Student: The target is 6-carboxy-5,6,7,8-tetrahydropterin synthase: MITVTVKHHMSAGHRILGLDGPGSKCANLHGHTFGIEWTFRTDSTDVGAIEFAAVKATLRGWIDEHMDHGYLVDIGDVVLRDFLVAQDLKCFMVSGPPTTERIAATIAHATGRLVAANLIRVTVTEGPHNAATWEAEQ

The starting nanobody is: EVQLVESGGGLVQAGGSLRLSCAASGFTVSENLMGWYRQAPGKQRVVVASIDEDGYLAYPDSVKGRFTISRDNAKNTVYLQMNSLKPEDTAVYYCAKIGYTVAEKNHWGQGTQVTVSS

This is the structural model for those sequences.
């Protein structure tokens, strides 16, 4: 089995609801540089370089267009969702709390619609100590 | 062409119930983020319910426990069951195919009037 890795990053804000604290704070909205690593399975070593240049450009371009320098917002966080849309602020709606693992699954799902290559894994890192990995089912 | 046609609005007394329907064509409701919005006179259109392709539900606190969004995939139709209606629920209700990003435009129906009298 031969694998090819594509790497990128994005600066994105998020918040995860479900913690009560004294006083709501803007600090609940916070940002990270998220590292993104896609792993693809390939059967060829000869022509794959050209296809993976195009795959790389497509995936990085999609992240840059839709997620980078924006907010990853839980569809269930209707207060933040309505605010971002009303202010025409860049956001990407995710189907649940925008945890690192949810972000990885979201990127994996989008990747399947963007490229025909055989995606087997997406890893998202959040700061120096947190990572989550989505893996394709056998 | 994406089309959304709302029905089921009308006049109801406070405490009553209504069920709104949204017949969709040109796309598959089960593969999209669908929702209901409402707009009272002089106010912004706001979301009151949404359901995504995985069945993830979202409601603002003002309607939680009273409103239920659902869908019938065989009929390509989305519903809003509204119970325990209050005069402040009076608005035009819109069905929407909701874009996941700012660059994706929402698609709207023409709306159906709901009027709740005391």
């Amino acid at each position: 089995m031969i694998t090819v890795t594509v790497k990128h990053h994005m600066s994105a804000g998020h918040r995860i609801l479900g913690l009560d604290g004294p006083g709501s704070k803007c600090a609940n909205l916070h940002g990270h540089t998220f590292g993104i690593e896609w792993t693809f399975r390939t059967d060829s070593t000869d022509v794959g370089a050209i296809e993976f240049a195009a795959v790389k450009a497509t995936l990085r371009g999609w992240i840059d267009e839709h997620m980078d320098h924006g907010y990853l917002v839980d569809i269930g966080d209707v207060v933040l969702r309505d605010f971002l849309v009303a202010q025409d602020l860049k956001c990407f709606m995710v189907s649940g709390p925008p945890t690192t693992e949810r972000i990885a699954a979201t990127i994996a799902h989008a990747t399947g619609r963007l490229v025909a290559a055989n995606l087997i894994r997406v890893t998202v890192t959040e700061g120096p100590h947190n990572a989550a990995t989505w893996e394709a089912e056998q | 062409e994406v089309q959304l046609v709302e029905s089921g609005g009308g006049l109801v007394q406070a405490g009553g119930s209504l069920r709104l329907s949204c017949a969709a064509s040109g796309f598959t409701v089960s593969e999209n983020l669908m929702g209901w919005y409402r707009q009272a006179p002089g106010k912004q259109r706001v979301v009151v319910a949404s359901i995504d392709e995985d069945g993830y539900l979202a409601y603002p606190d003002s309607v939680k426990g009273r409103f239920t969004i659902s869908r019938d995939n065989a009929k390509n139709t989305v519903y809003l069951q509204m119970n325990s209606l209050k005069p402040e629920d009076t608005a035009v209700y819109y069905c929407a195919k909701i874009g996941y990003t700012v660059a994706e435009k929402n698609h709207w129906g023409q709306g159906t009037q709901v009027t709740v009298s005391s």

All structures and outcomes here are computed predictions, and real binding may differ.

With each chain numbered sequentially, the first mutant is A58I+Y100W+T101M. The binder's A58, in CDR2, rests on target I75. In CDR3, Y100 pairs backbones with target M93, and T101 touches target H66 and F92. What happens?

Tutor: Computed binding drops sharply, and no reliable pose emerges. The larger side chains may crowd the interface, but none can be singled out. The start remains the working design.

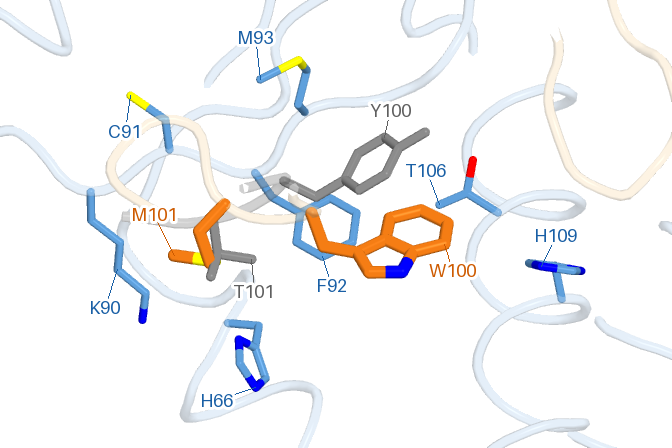
Y100W+T101M near target H66, F92 and M93, with old side chains gray, new ones orange and target residues blue. Dashes in these pictures mark polar contacts in a single prediction; the text goes by what most predictions agree on, which may be fewer bonds.

Student: What about E53P, in CDR2? The glutamate forms a salt bridge with target R113.

Tutor: It comes out ahead in the prediction and joins the working design. P53 makes no lasting target contact, so contacts don't explain the gain. Proline may stiffen the loop in a useful shape.

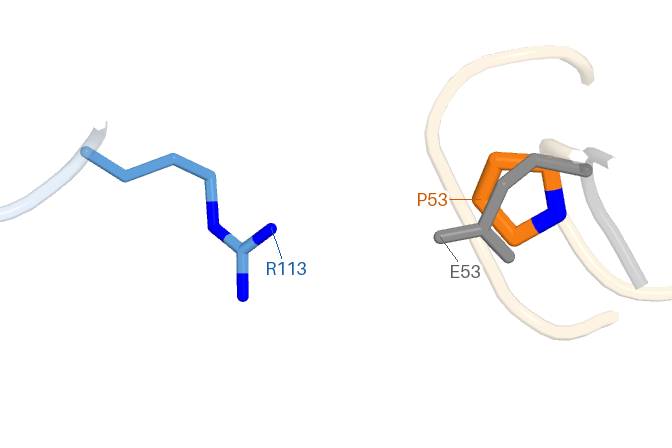
E53P beside target R113.

Student: And S50R+Y100F? S50, in CDR2, hydrogen-bonds to target R81, while Y100 lies against target F92 and M93.

Tutor: This is expected to be a much weaker binder, with no dependable placement. A long, positive arginine may be unwelcome beside target R81, though losing the tyrosine hydroxyl could also matter.

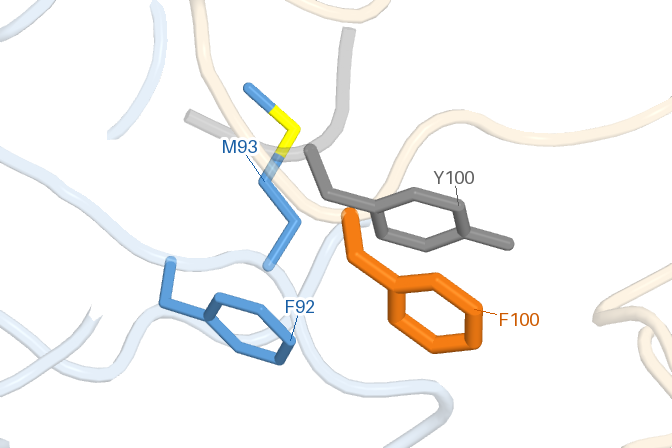
Y100F with target F92 and M93.

Student: D54A+Y56Q+L57I is all in CDR2. Only Y56 has steady contacts, hydrogen-bonding to target D74 and covering I75, G76, S95 and G96.

Tutor: It scores far below the working design, and its pose is uncertain. Losing the ring that covers those target residues is a plausible cause, but the edits aren't separated.

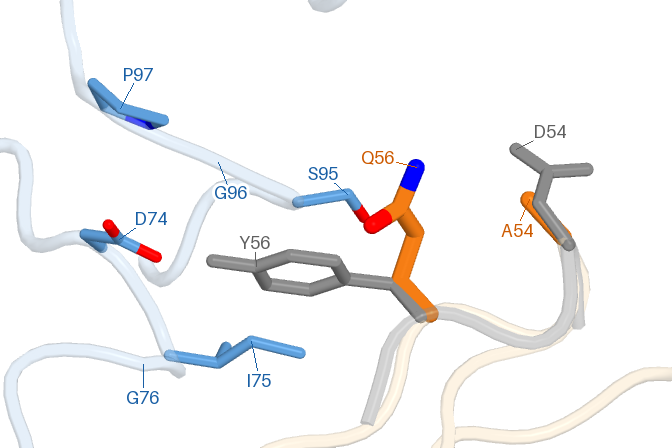
D54A+Y56Q laid onto the working design's pose, near target D74, I75 and S95.

Student: How does L57I+Y100R+N106D fare? Y100 contacts target F92 and M93, while L57 and CDR3's N106 have no steady partner.

Tutor: Computed binding goes up, and all three edits are kept. R100 retains the packing on target F92 and the backbone pairing with M93, adding a hydrogen bond to that backbone. D106 forms a salt bridge with target R81, and I57 stays unengaged. The pose shifts: binder E31 reaches target R113 and binder L33 meets target M93, while the hydrogen bonds from S50 to target R81 and Y56 to target D74 disappear. Better charge pairing may contribute, but the credit belongs to the set.

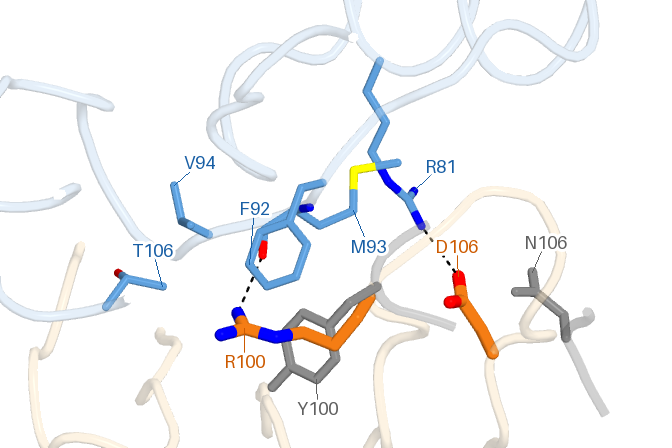
Y100R+N106D with target R81, F92 and M93.

Student: Then E31R+Y56F? E31, in CDR1, has that salt bridge to target R113, and Y56 now leans on target S95 and R102.

Tutor: It comes out behind in the prediction. R31 only grazes target R113, as might be expected of like charges. F56 touches target R102 and A105 and bonds to S95 through its backbone, but binder D54 loses its salt bridge to R102. The lost charge pairs probably hurt.

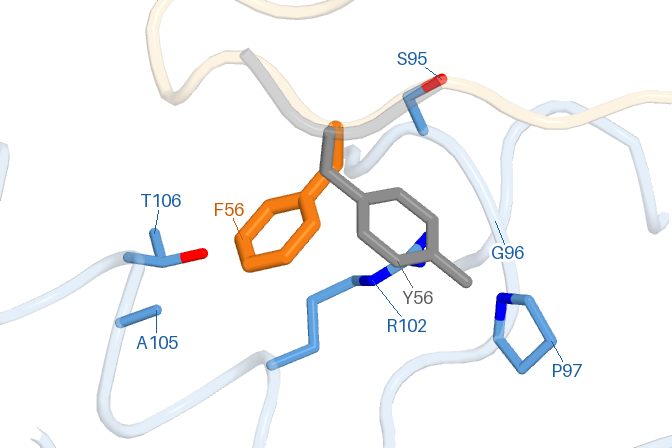
Y56F among target S95, R102 and A105.

Student: What does Y56Q do alone, replacing the ring that lies on target S95 and R102?

Tutor: It is predicted to destabilize the complex greatly. Q56 instead touches target A105 and hydrogen-bonds to T106, while binder E31 loses target R113 and binder S50 loses a bond to target S95. A flexible amide apparently can't replace the broad aromatic face.

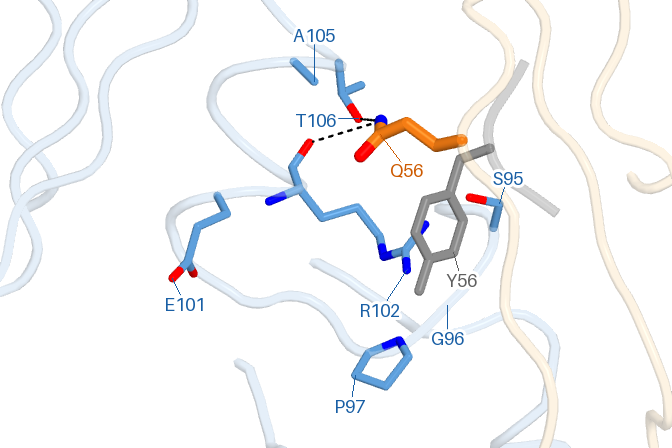
Y56Q with target S95, R102, A105 and T106.

Student: Consider L33T+D52L+Y56F. L33, in CDR1, touches target I75 and M93. D52, in CDR2, touches target V94, hydrogen-bonds to S95 and pairs with R102. Y56 also meets those last two.

Tutor: Computed binding falls steeply, leaving no trustworthy pose. Leucine can't supply aspartate's polar bonds, and threonine offers less hydrophobic surface than leucine, so several causes are possible.

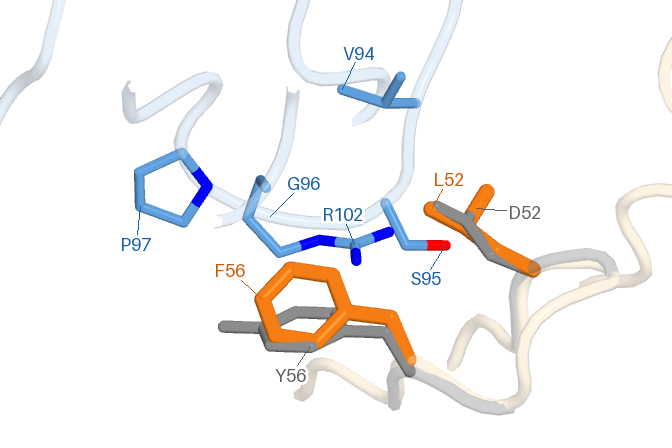
D52L+Y56F laid onto the working design's pose, near target V94, S95 and R102.

Student: And L33Q by itself, where leucine sits against target I75 and M93?

Tutor: It scores far below the working design. Q33 still touches target I75 and gains hydrogen bonds to S95, but leaves M93. Binder S50 loses its own bond to S95, and E31 parts from target R113. This patch seems to prefer a hydrophobic partner, even when a polar one finds hydrogen bonds.

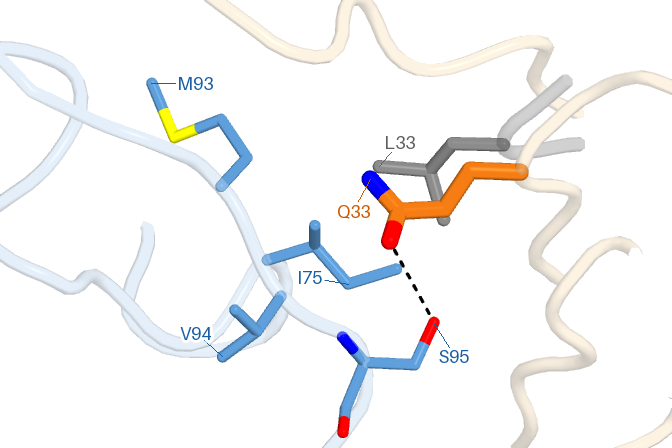
L33Q beside target I75, M93 and S95.

Student: Binder D54 pairs with target R102 and touches H109. What does D54F do?

Tutor: It is expected to give a far weaker binder. The ring settles on the target helix at A105, A108 and H109, but the salt bridge is gone, as is the one between binder E31 and target R113. The added packing apparently doesn't compensate.

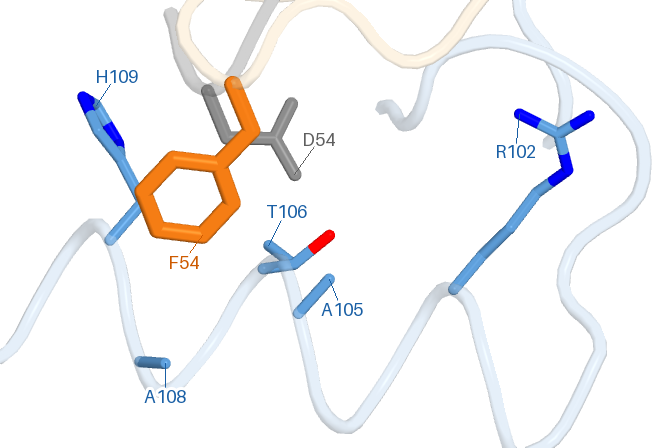
D54F with target R102, A105, A108 and H109.

Student: What about D54K, at that same spot by target R102 and H109?

Tutor: It comes out far behind, with no settled pose in the prediction. Lysine would put a positive charge near target R102. Together with D54F, this suggests that the negative charge matters here.

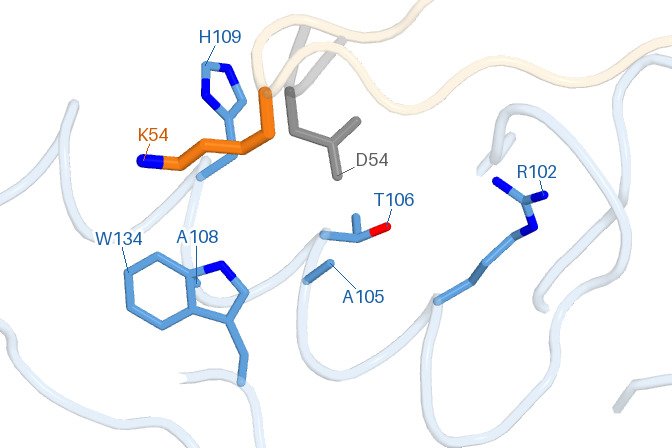
D54K near target R102 and H109.

Student: I98F+V102I changes CDR3. I98 touches target I75, and V102 touches target V85 and L89.

Tutor: The pair is predicted to stabilize the complex, and both enter the working design. F98 stays on target I75, while I102 keeps its partners and adds target D88. Binder framework residue R45 gains a salt bridge to target D82, though it also nears the like-charged R81, and binder D52 loses some contact with target V94 and S95. Larger hydrophobic side chains may fill the space better, but either edit could be responsible.

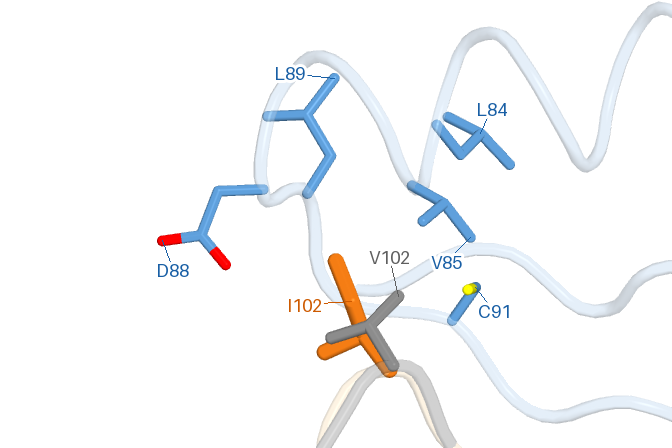
V102I with target V85, D88 and L89.

Student: How about D52N+R100M? D52 bonds to target S95 and R102, and R100 lies on target F92 while bonding to M93's backbone.

Tutor: Computed binding goes down. N52 keeps target S95 but lacks the salt bridge to R102. M100 preserves the packing and backbone pairing, without arginine's additional bond to target M93. Both edits remove a charge while roughly keeping shape, and either lost interaction could explain the decline.

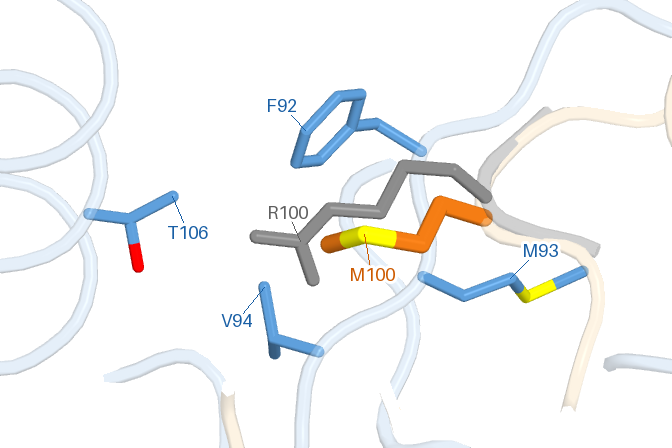
R100M beside target F92 and M93.

Student: And I51P+D52Y+D106E? In CDR2, I51 just brushes target S95, and D52 holds target S95 and R102. D106 pairs with target R81.

Tutor: This mutant scores far below the working design and can't be placed reliably. Proline may distort the backbone leading into CDR2, and tyrosine trades a compact acid for bulk. The effect of lengthening the binder's acid at 106 can't be separated from these.

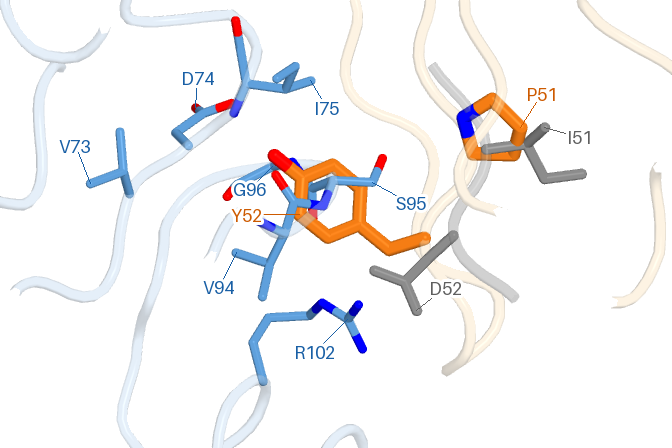
I51P+D52Y laid onto the working design's pose, near target I75, S95 and R102.

Student: What of S50N+Y56F+R100K? S50 and Y56 both hydrogen-bond to target S95, Y56 also rests on target R102, and R100 engages target F92 and M93.

Tutor: It is expected to be a much weaker binder, and no convincing pose appears. The edits look conservative, and there are no new contacts to explain the drop. Asparagine might fit poorly where the smaller serine meets target S95.

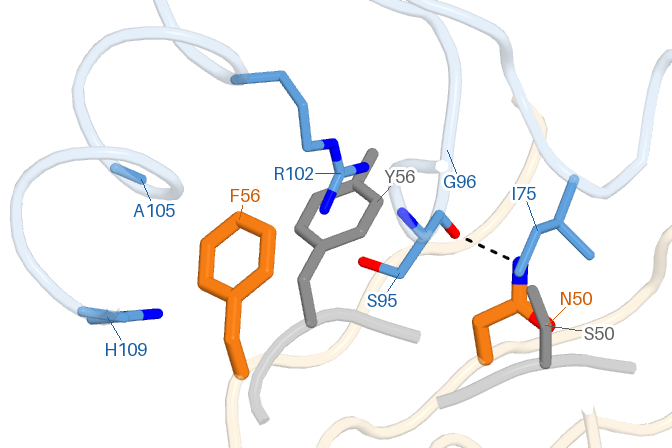
S50N+Y56F with target I75, S95 and R102.

Student: In S50K+P53N+Y56R, S50 and Y56 start from those same contacts, and P53 only skims target H109. How does it do?

Tutor: It comes out far behind in the prediction, in a different pose. K50 bonds to the backbone of target G112 and V115 and touches A116, R56 lies against target E51, and N53 has no steady partner. Long, positive side chains probably suit the original site near target R102 poorly.

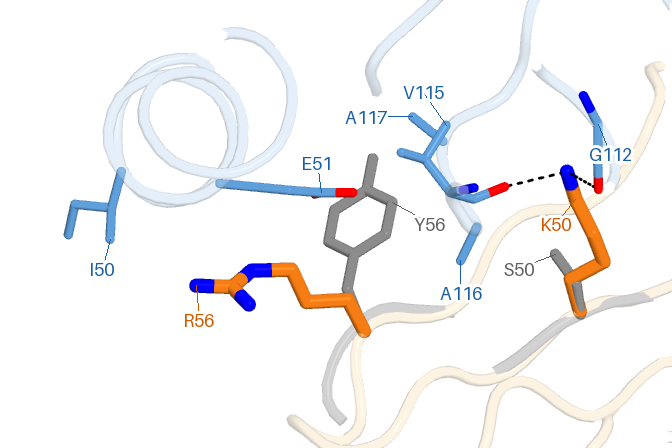
S50K+Y56R near target E51, G112, V115 and A116, with the earlier binder laid onto the new pose.

Student: And D54A+R100Y+I102P? D54 meets target R102 and H109, R100 meets target F92 and M93, and I102 meets target V85, D88 and L89.

Tutor: It is predicted to destabilize the complex. A54 loses steady contact, Y100 keeps the packing and backbone pairing but not the additional hydrogen bond, and P102 touches target V85 and C91. Losing the acid fits the other results at binder position 54, though all three edits may contribute.

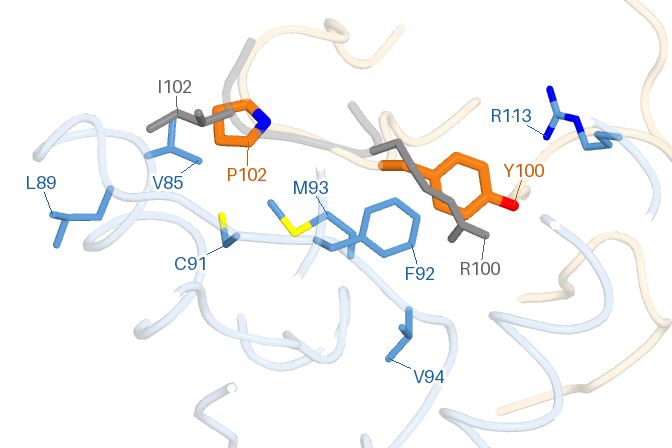
R100Y+I102P with target V85, C91, F92 and M93.

Student: Which design is best overall?

Tutor: The one carrying E53P+L57I+I98F+Y100R+V102I+N106D, which scores far above the start and has a confidently predicted interface: EVQLVESGGGLVQAGGSLRLSCAASGFTVSENLMGWYRQAPGKQRVVVASIDPDGYIAYPDSVKGRFTISRDNAKNTVYLQMNSLKPEDTAVYYCAKFGRTIAEKDHWGQGTQVTVSS

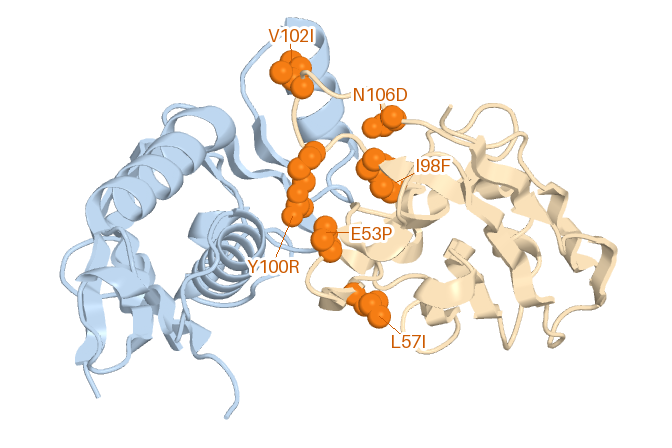
The whole final complex, with the target pale blue, the binder pale orange and side chains that differ from the start as orange spheres.

Student: So what does this target want from a binder?

Tutor: The predictions favor acids facing its arginines: binder D52 and D54 at target R102, and binder D106 at target R81. They also favor hydrophobic packing, with L33 and F98 on target I75, I102 on target V85 and L89, and the Y56 ring over target S95 and R102. The binder's small S50 hydrogen-bonds to target S95, R100 pairs with the target strand at M93, and proline suits position 53 despite little contact.

Single edits give the clearest support for L33, P53, D54 and Y56, while the rest is inferred from combinations. The predictions argue against glutamine in place of L33 or Y56, against removing the acids near target R102, and against crowding CDR2 with long, positive side chains.